A binder for this site on bacterial UDP-N-acetylglucosamine kinase had to solve a problem of mixed chemistry. The target's helices offered a nonpolar surface of leucine, valine, alanine and phenylalanine, with arginine, lysine and glutamate alongside. Covering such a surface releases ordered water, but can also strip nearby charges of the water that stabilizes them.

The target sequence was: MIFLLGGPPRVGKSIISREIQQKHTVSVVSTDTLGAVLENVLSPEATPDLFVFGKFHEMPMAERVKLIMKDPAELISYVRKESYVVWKAVEAFIRRENDEGRDILIEGVAILPELMGQLEDIPHRVVFIGNQGENHKENIKKSAEENEYDWMRGVSNRYIGAFAVFVKRMSGYIEQETMKYGFKYIEMDKELFGDVTEEVMKSLGLSTS

The starting design, a 63-residue helical minibinder, was: SSFEEEIELAVAQGELLEVMSEKFDKNASEAAVLNLARDMKDAGMTNEEIIKELRKLREKYKQ

Computed backbone of the complex, before any changes:
Amino acid sequence: MIFLLGGPPRVGKSIISREIQQKHTVSVVSTDTLGAVLENVLSPEATPDLFVFGKFHEMPMAERVKLIMKDPAELISYVRKESYVVWKAVEAFIRRENDEGRDILIEGVAILPELMGQLEDIPHRVVFIGNQGENHKENIKKSAEENEYDWMRGVSNRYIGAFAVFVKRMSGYIEQETMKYGFKYIEMDKELFGDVTEEVMKSLGLSTS
Amino acid sequence: SSFEEEIELAVAQGELLEVMSEKFDKNASEAAVLNLARDMKDAGMTNEEIIKELRKLREKYKQ
């Protein structure tokens, strides 16, 4: 069975996926990993869309903050462009895993509601998560302080604030797209639910016990 | 075309990473697979040859 978990960066996909892997002994692959692999074999000349979001991250931090705060929808567009290229590898990988009959959880940003129609011919289960809560900046900051390996450790508070704005806007975008295409969206804001991992497992048809 | 070949090469790396990440640290597995694929390419191996080698390694680590 193919299990899919989509949503914006930093909304808990990797944490939830690890918990599911431990409980169900299911393989987990991130679309970020496949994206990194593609960046090693494709060029900006041949596939410029793959590198648009990466080029944003090469900008000075102050310029990144300005771009996010002026027009976060433009950054969503960059993520979508990258995702369309990464999805080529993700779909091919899914089809091979399905042919081998393995249970696998694939999580990541490149799993977009608009792309799920390409899997209509194979059995799969999909859920999306996001965070539209007002306290997400503090959650990112606290998570980075508690984990010495978090790449967000050492970035400015202004950038963390801007990144939270982007995550909130992209979460709203994903929620709208899930309603349009008929998929489940789970809100990570603490006001909406108590245990998101259990709700994700239930939505994927996985046992919670 | 070279795009389709590079997609297949990326899939073969992902298949190896899936199996290695079950046994080893995820970040170490990613670095190892990316370095290995780059080194084979630098040695003049074709994408077809690299894919075959990666899939052979995947079968070894599945055990």

Each candidate was made from the running best, initially the starting design, and compared with it. All structures and outcomes here were computed from predicted interfaces rather than measured.

## Candidate 1: position 11

The first candidate had methionine in place of Val11, which lay in the binder's first helix against the target's Ala92 and Phe93. Predicted binding strength seemed lower than for the running best. The binder could not be placed reliably, so any explanation was tentative, but methionine may have been too long for a space that suited valine.

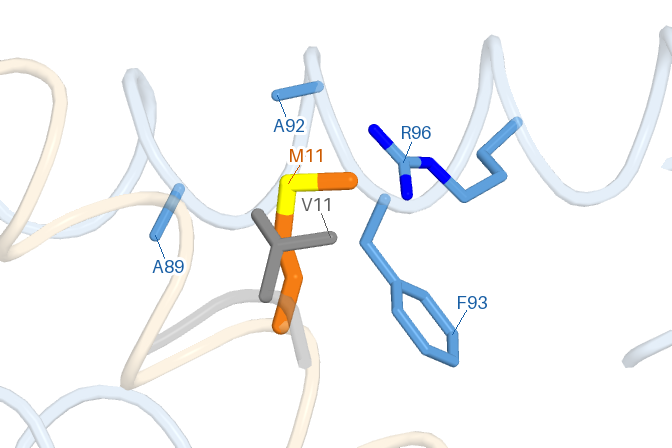
Methionine (orange) in place of the binder's Val11 (gray), with target residues Ala89, Ala92, Phe93 and Arg96 in blue. These views use one predicted model apiece and draw its polar contacts as dashes; only those that persist from model to model count as bonds in the text.

## Candidate 2: position 10

Next came isoleucine in place of Ala10, a first-helix residue resting on the target's Leu38. The replacement was predicted to hurt binding, and no dependable arrangement of the complex emerged. Alanine lets helices approach closely, and a larger, branched side chain may have held them apart.

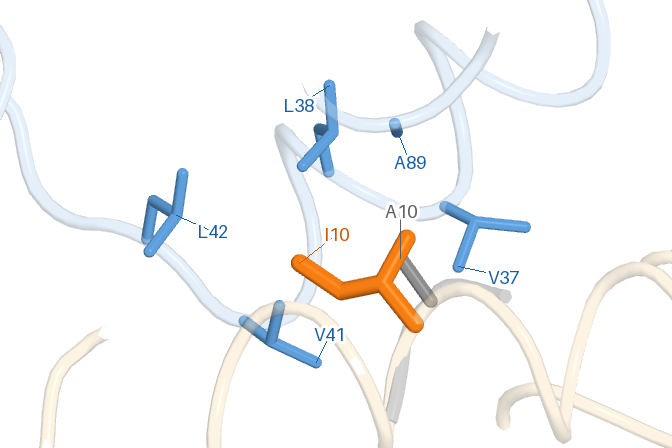
Isoleucine in place of the binder's Ala10, with target residues Val37, Leu38, Val41 and Leu42.

## Candidate 3: positions 7 and 34

This candidate combined leucine in place of Ile7 with lysine in place of the binder's Leu34. Ile7, in the first helix, had touched the target's Lys88 and Ala89, while Leu34, in the second, had touched the target's Val37 and Asn40. The modeled complex suggested that the pair loosened binding. Its geometry was uncertain, and neither replacement could be blamed alone.

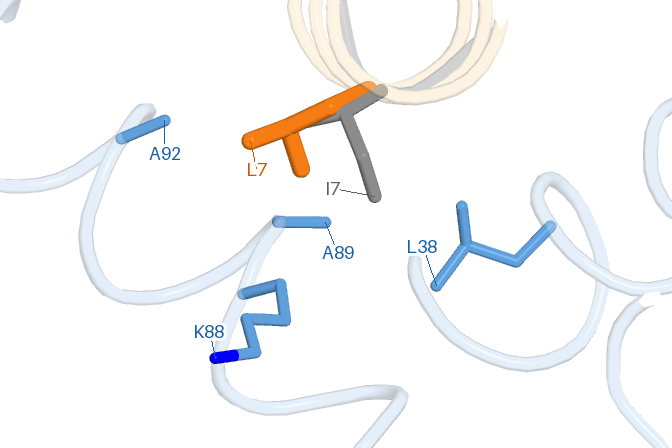
Leucine in place of the binder's Ile7, overlaid on the earlier design's pose, with target residues Leu38, Lys88 and Ala89.

## Candidate 4: positions 18 and 55

Valine in place of Glu18, in the first helix, accompanied lysine in place of Arg55, in the third. Glu18 had lain against the target's Ser27, Val29 and Ile104, forming a salt bridge with its Arg102 but also approaching its negative Glu97. Arg55 had sat near the target's positive Arg96.

Computed binding strength seemed higher than for the running best, and both replacements were carried forward. Val18 nestled against the target's Val29 and Phe93, while Lys55 still faced a like charge. A nonpolar side chain plausibly suited the surroundings of position 18, although this comparison could not divide the credit.

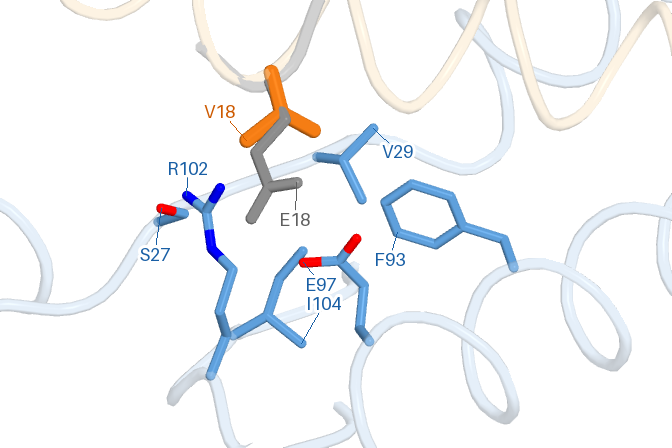
Valine in place of the binder's Glu18, with target residues Val29, Phe93, Glu97, Arg102 and Ile104.

## Candidate 5: position 7

Leucine in place of Ile7 was now tried alone, at the contact with the target's Lys88 and Ala89. It was predicted to hurt binding severely, and left the binder's placement unresolved. Because these side chains are isomers, the likely cause was shape: isoleucine branches one carbon closer to the backbone.

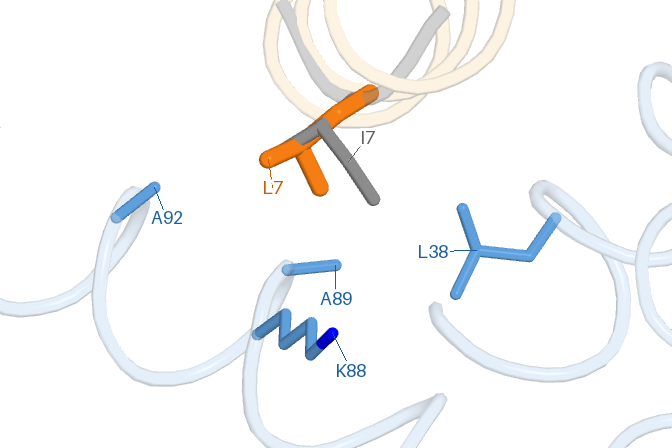
Leucine in place of the binder's Ile7, with target residues Leu38, Lys88, Ala89 and Ala92.

## Candidate 6: position 30

Glutamine in place of Glu30 altered a second-helix residue that leaned on the target's Thr33. The model suggested much looser binding, with no trustworthy new contacts. Glutamine keeps the size of glutamate but loses its charge, so that charge may have mattered, perhaps for accepting a hydrogen bond from Thr33, to which Glu30 had bonded in the starting design.

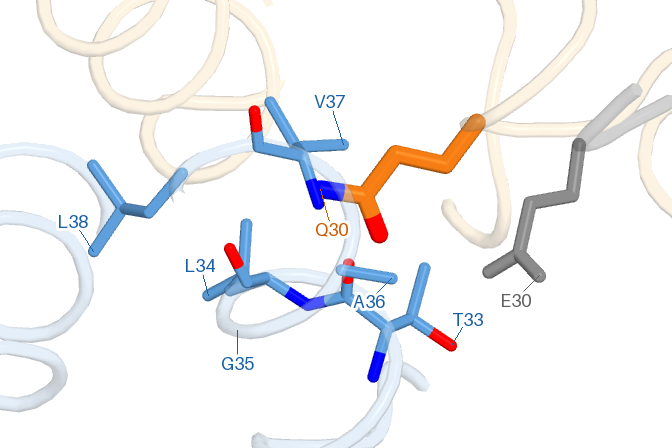
Glutamine in place of the binder's Glu30, overlaid on the earlier design's pose, with target residues Thr33, Ala36 and Val37.

## Candidate 7: position 11

This candidate had glutamate in place of Val11, which by now touched the target's Ala92, Phe93 and Arg96. Predicted binding strength seemed far lower than for the running best, and the complex was poorly defined. Burying a carboxylate against nonpolar groups probably cost more than the neighboring arginine could repay.

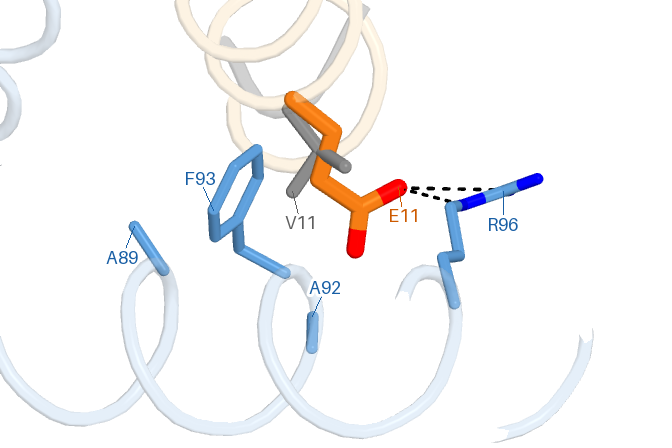
Glutamate in place of the binder's Val11, with target residues Ala92, Phe93 and Arg96.

## Candidate 8: position 8

The next case was lysine in place of Glu8, a first-helix residue with no persistent target contact. It was expected to hurt binding greatly, and no reliable binding geometry was found. The contacts did not explain this result, although reversing a charge can affect a partner without touching it.

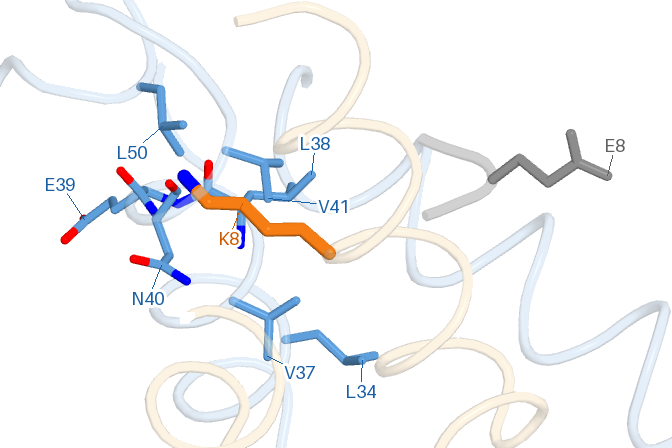
Lysine in place of the binder's Glu8, overlaid on the earlier design's pose, with target residues including Leu38, Glu39 and Val41.

## Candidate 9: position 12

Tyrosine in place of Ala12 enlarged another first-helix residue that lacked a regular partner on the target. Modeling suggested that it loosened binding substantially, without settling where the binder sat. The ring may have crowded its surroundings, but the contacts offered no explanation.

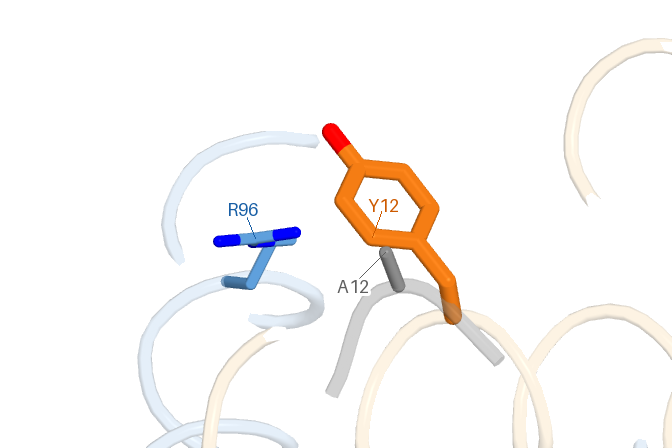
Tyrosine in place of the binder's Ala12, with target residue Arg96.

## Candidate 10: position 14

Threonine in place of Gly14 added a side chain where the first helix had only grazed the target's Leu34 and Phe93. Predicted binding strength seemed far higher, and this candidate became the running best.

Thr14 packed against both target residues, and the binder's Lys41 gained a contact with the target's Val41. Threonine probably filled a gap left by glycine. It may also have steadied the helix, since glycine's flexibility favors unfolding.

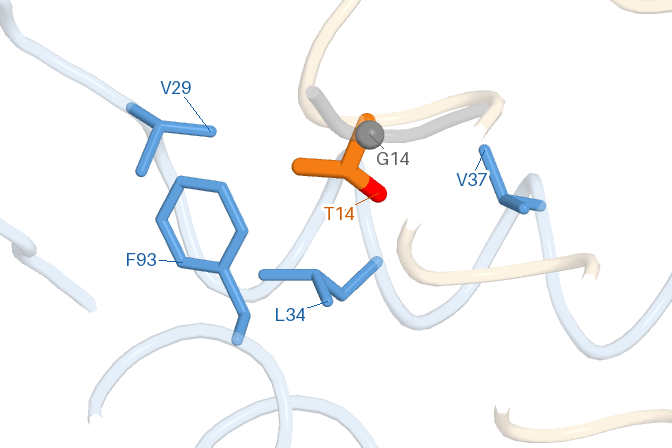
Threonine in place of the binder's Gly14, with target residues Val29, Leu34, Val37 and Phe93.

## Candidate 11: position 11

Glutamate in place of Val11 was revisited with Thr14 present, the valine still touching the target's Ala92, Phe93 and Arg96. It was again predicted to hurt binding badly, and the binder's position remained doubtful. Better packing nearby apparently did not make a charge acceptable here.

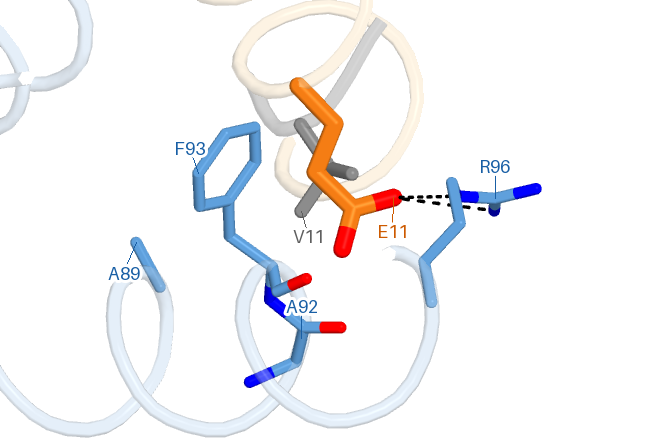
Glutamate in place of the binder's Val11, with target residues Ala89, Ala92, Phe93 and Arg96.

## Candidate 12: positions 3 and 15

Two first-helix replacements came together: isoleucine in place of Phe3 and valine in place of Glu15. Phe3 had spanned the target's Leu42, Thr47, Val85 and Lys88. Glu15 had rested on the target's Phe93 and Arg96, forming a salt bridge with the latter while lying near the target's acidic Glu97 and Glu100.

The modeled complex suggested much looser binding. Of those partners, Ile3 kept only Thr47 and Val15 only Phe93. The binder's Arg58 also lost its salt bridge to the target's Glu100, though it escaped the like charge of Arg102. Reduced packing and lost charge pairing could both have contributed.

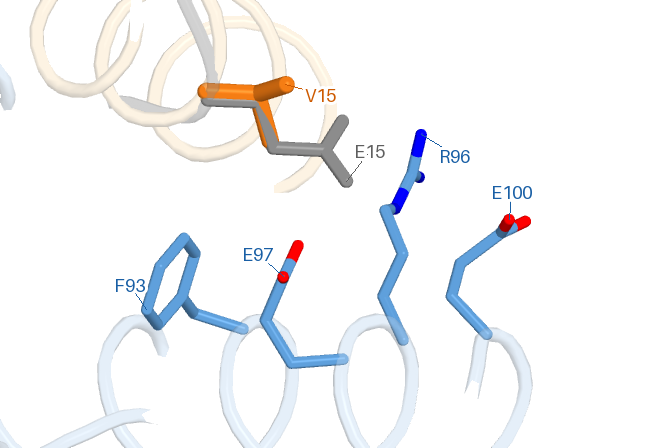
Valine in place of the binder's Glu15, with target residues Phe93, Arg96, Glu97 and Glu100.

## Candidate 13: position 15

Glutamine in place of Glu15 removed the charge that had paired with the target's Arg96 and opposed its Glu97 and Glu100. Computed binding strength seemed higher than for the running best, and the replacement was kept.

Gln15 still lay on the target's Phe93 and now formed hydrogen bonds to both glutamates. Its amide had probably turned repulsion into attraction. Elsewhere, the binder's Glu8 took up a salt bridge with Arg96, its Arg58 gained one with Glu97, and its Val18 reached the target's Ile104.

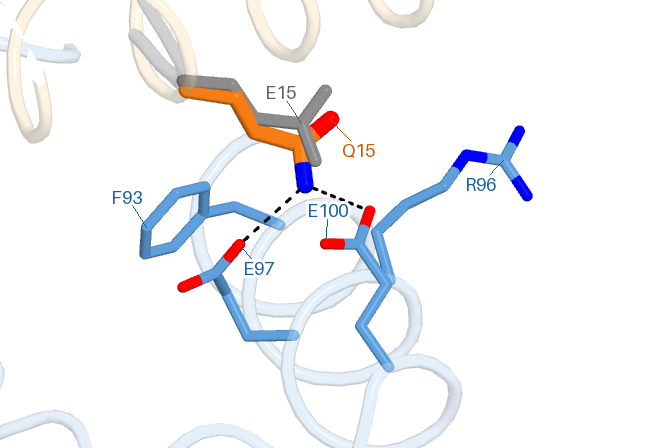
Glutamine in place of the binder's Glu15, with target residues Phe93, Arg96, Glu97 and Glu100.

## Candidate 14: position 6

Then came leucine in place of Glu6, a first-helix residue lying against the target's Val41 and Leu42. It made no clear difference to predicted binding, and the running best stood. Leu6 touched the same residues, while other contacts were gained and lost across the interface. The carbon portion of glutamate may already have supplied the packing available here.

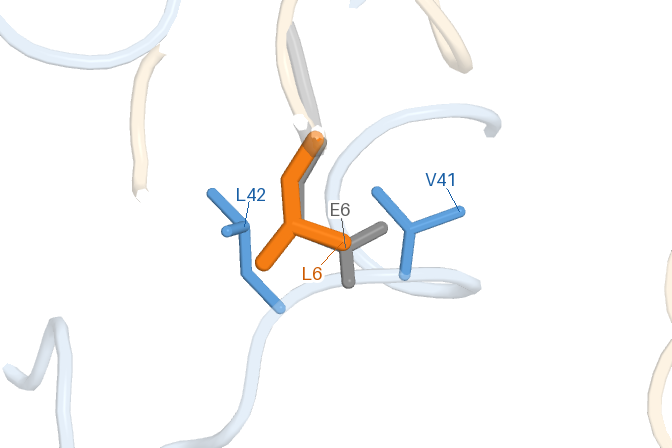
Leucine in place of the binder's Glu6, with target residues Val41 and Leu42.

## Candidate 15: positions 7 and 58

Phenylalanine in place of Ile7 was paired with histidine in place of Arg58. Ile7 had touched the target's Lys88 and Ala89. Arg58, in the third helix, had formed salt bridges with the target's Glu97 and Glu100, close to its Arg102.

The modeled complex suggested that the pair loosened binding greatly. Phe7 added a contact with the target's Leu38, but the binder's Phe3 slipped off target residues Val85 and Lys88, and its Glu6 off Val41. His58 merely brushed Glu100 and Arg102. The phenyl ring may have displaced its neighbors, and the shorter, mostly neutral histidine made no salt bridges, but their effects could not be separated.

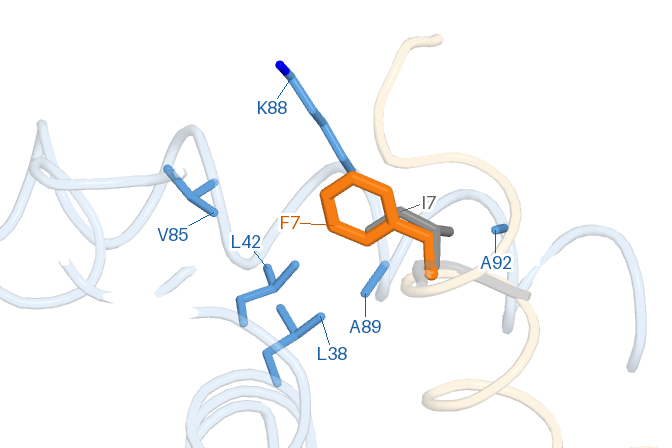
Phenylalanine in place of the binder's Ile7, with target residues Leu38, Val85, Lys88 and Ala89.

## Candidate 16: positions 7 and 17

Tyrosine in place of Ile7 came with serine in place of Leu17, also in the first helix. Ile7 had rested on the target's Lys88 and Ala89, whereas Leu17 had only skimmed its Thr33 and Val37. Predicted binding strength seemed lower than for the running best.

Tyr7 touched the target's Leu38 and Lys88, and Ser17 had no lasting contact. The binder's Phe3 again lost the target's Val85 and Lys88, hinting that a ring at position 7 disturbed it, though serine may have shared the blame.

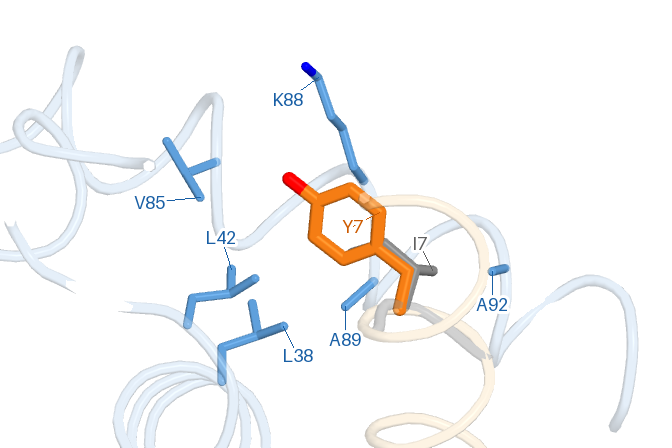
Tyrosine in place of the binder's Ile7, with target residues Leu38, Val85, Lys88 and Ala89.

## Candidate 17: position 55

Arginine in place of Lys55 restored the starting residue at a third-helix position that now made no consistent target contact. It left predicted binding essentially unchanged, so lysine stayed. Arg55 approached the target's like-charged Arg96, apparently at little net cost. This suggested that Val18 had supplied most of the gain in candidate 4.

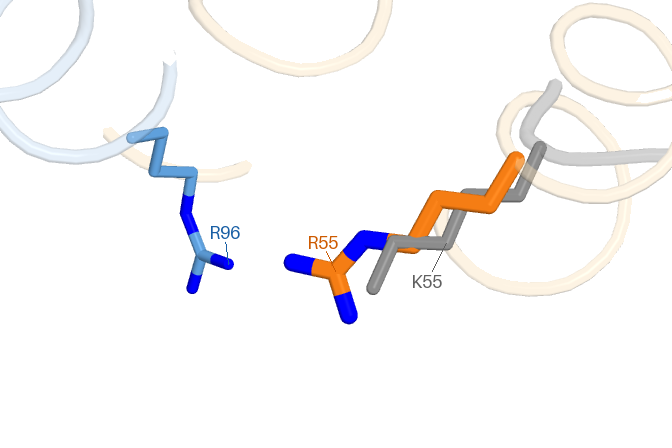
Arginine in place of the binder's Lys55, with target residue Arg96.

## Candidate 18: position 38

Histidine in place of Arg38 changed a second-helix residue that had formed a hydrogen bond with the target's Asn40. The modeled complex suggested about the same binding, and the running best was retained. His38 made no sustained contact, and the salt bridge from the binder's Glu8 to the target's Arg96 disappeared. These interactions may have been worth little because water could replace them.

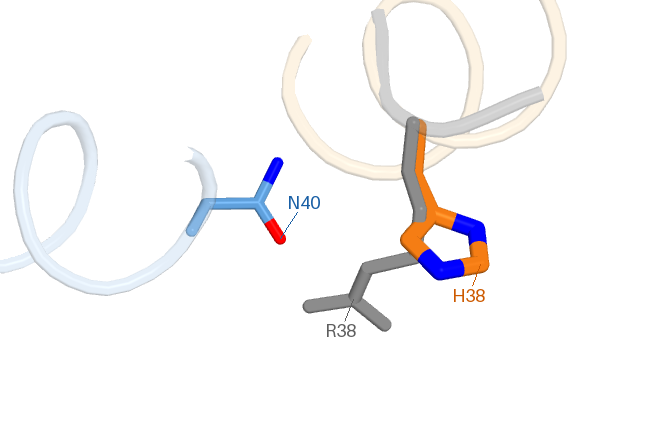
Histidine in place of the binder's Arg38, with target residue Asn40.

## What the predictions favored

The best design overall was candidate 13, predicted to bind far more strongly than the start. It carried threonine in place of Gly14, glutamine in place of Glu15, valine in place of Glu18 and lysine in place of Arg55.

Its sequence was: SSFEEEIELAVAQTQLLVVMSEKFDKNASEAAVLNLARDMKDAGMTNEEIIKELKKLREKYKQ

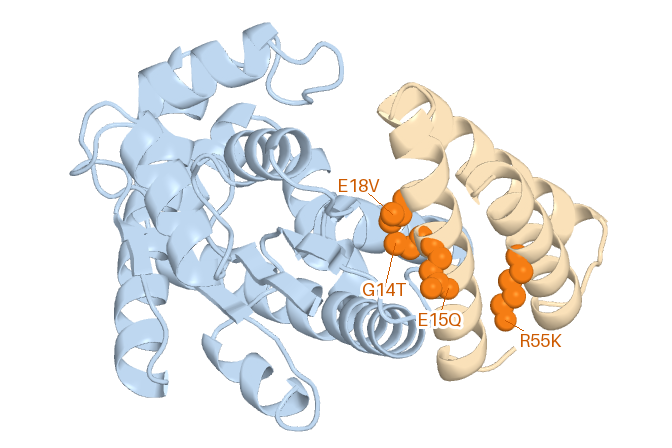
The whole final complex, with the target in pale blue, the binder in pale orange and the side chains that differed from the start as orange spheres.

The binder's first helix carried most of the interface, and along it the predictions favored closely fitted, largely nonpolar side chains: isoleucine at position 7, alanine at 10, valine at 11, threonine at 14 and probably valine at 18. The last three all met the target's Phe93. The binder's Phe3 made broad contacts near the start of the helix, although it was never replaced alone.

Facing the target's Glu97 and Glu100, the predictions favored a neutral hydrogen-bond donor at binder position 15 and, less certainly, arginine at 58. They also favored keeping glutamate at binder positions 8 and 30, while positions 6, 38 and 55 tolerated the replacements tried. The changes to avoid in the binder were leucine and probably aromatic rings at 7, added bulk at 10 or 12, a long or charged side chain at 11, charge reversal at 8 and loss of charge at 30.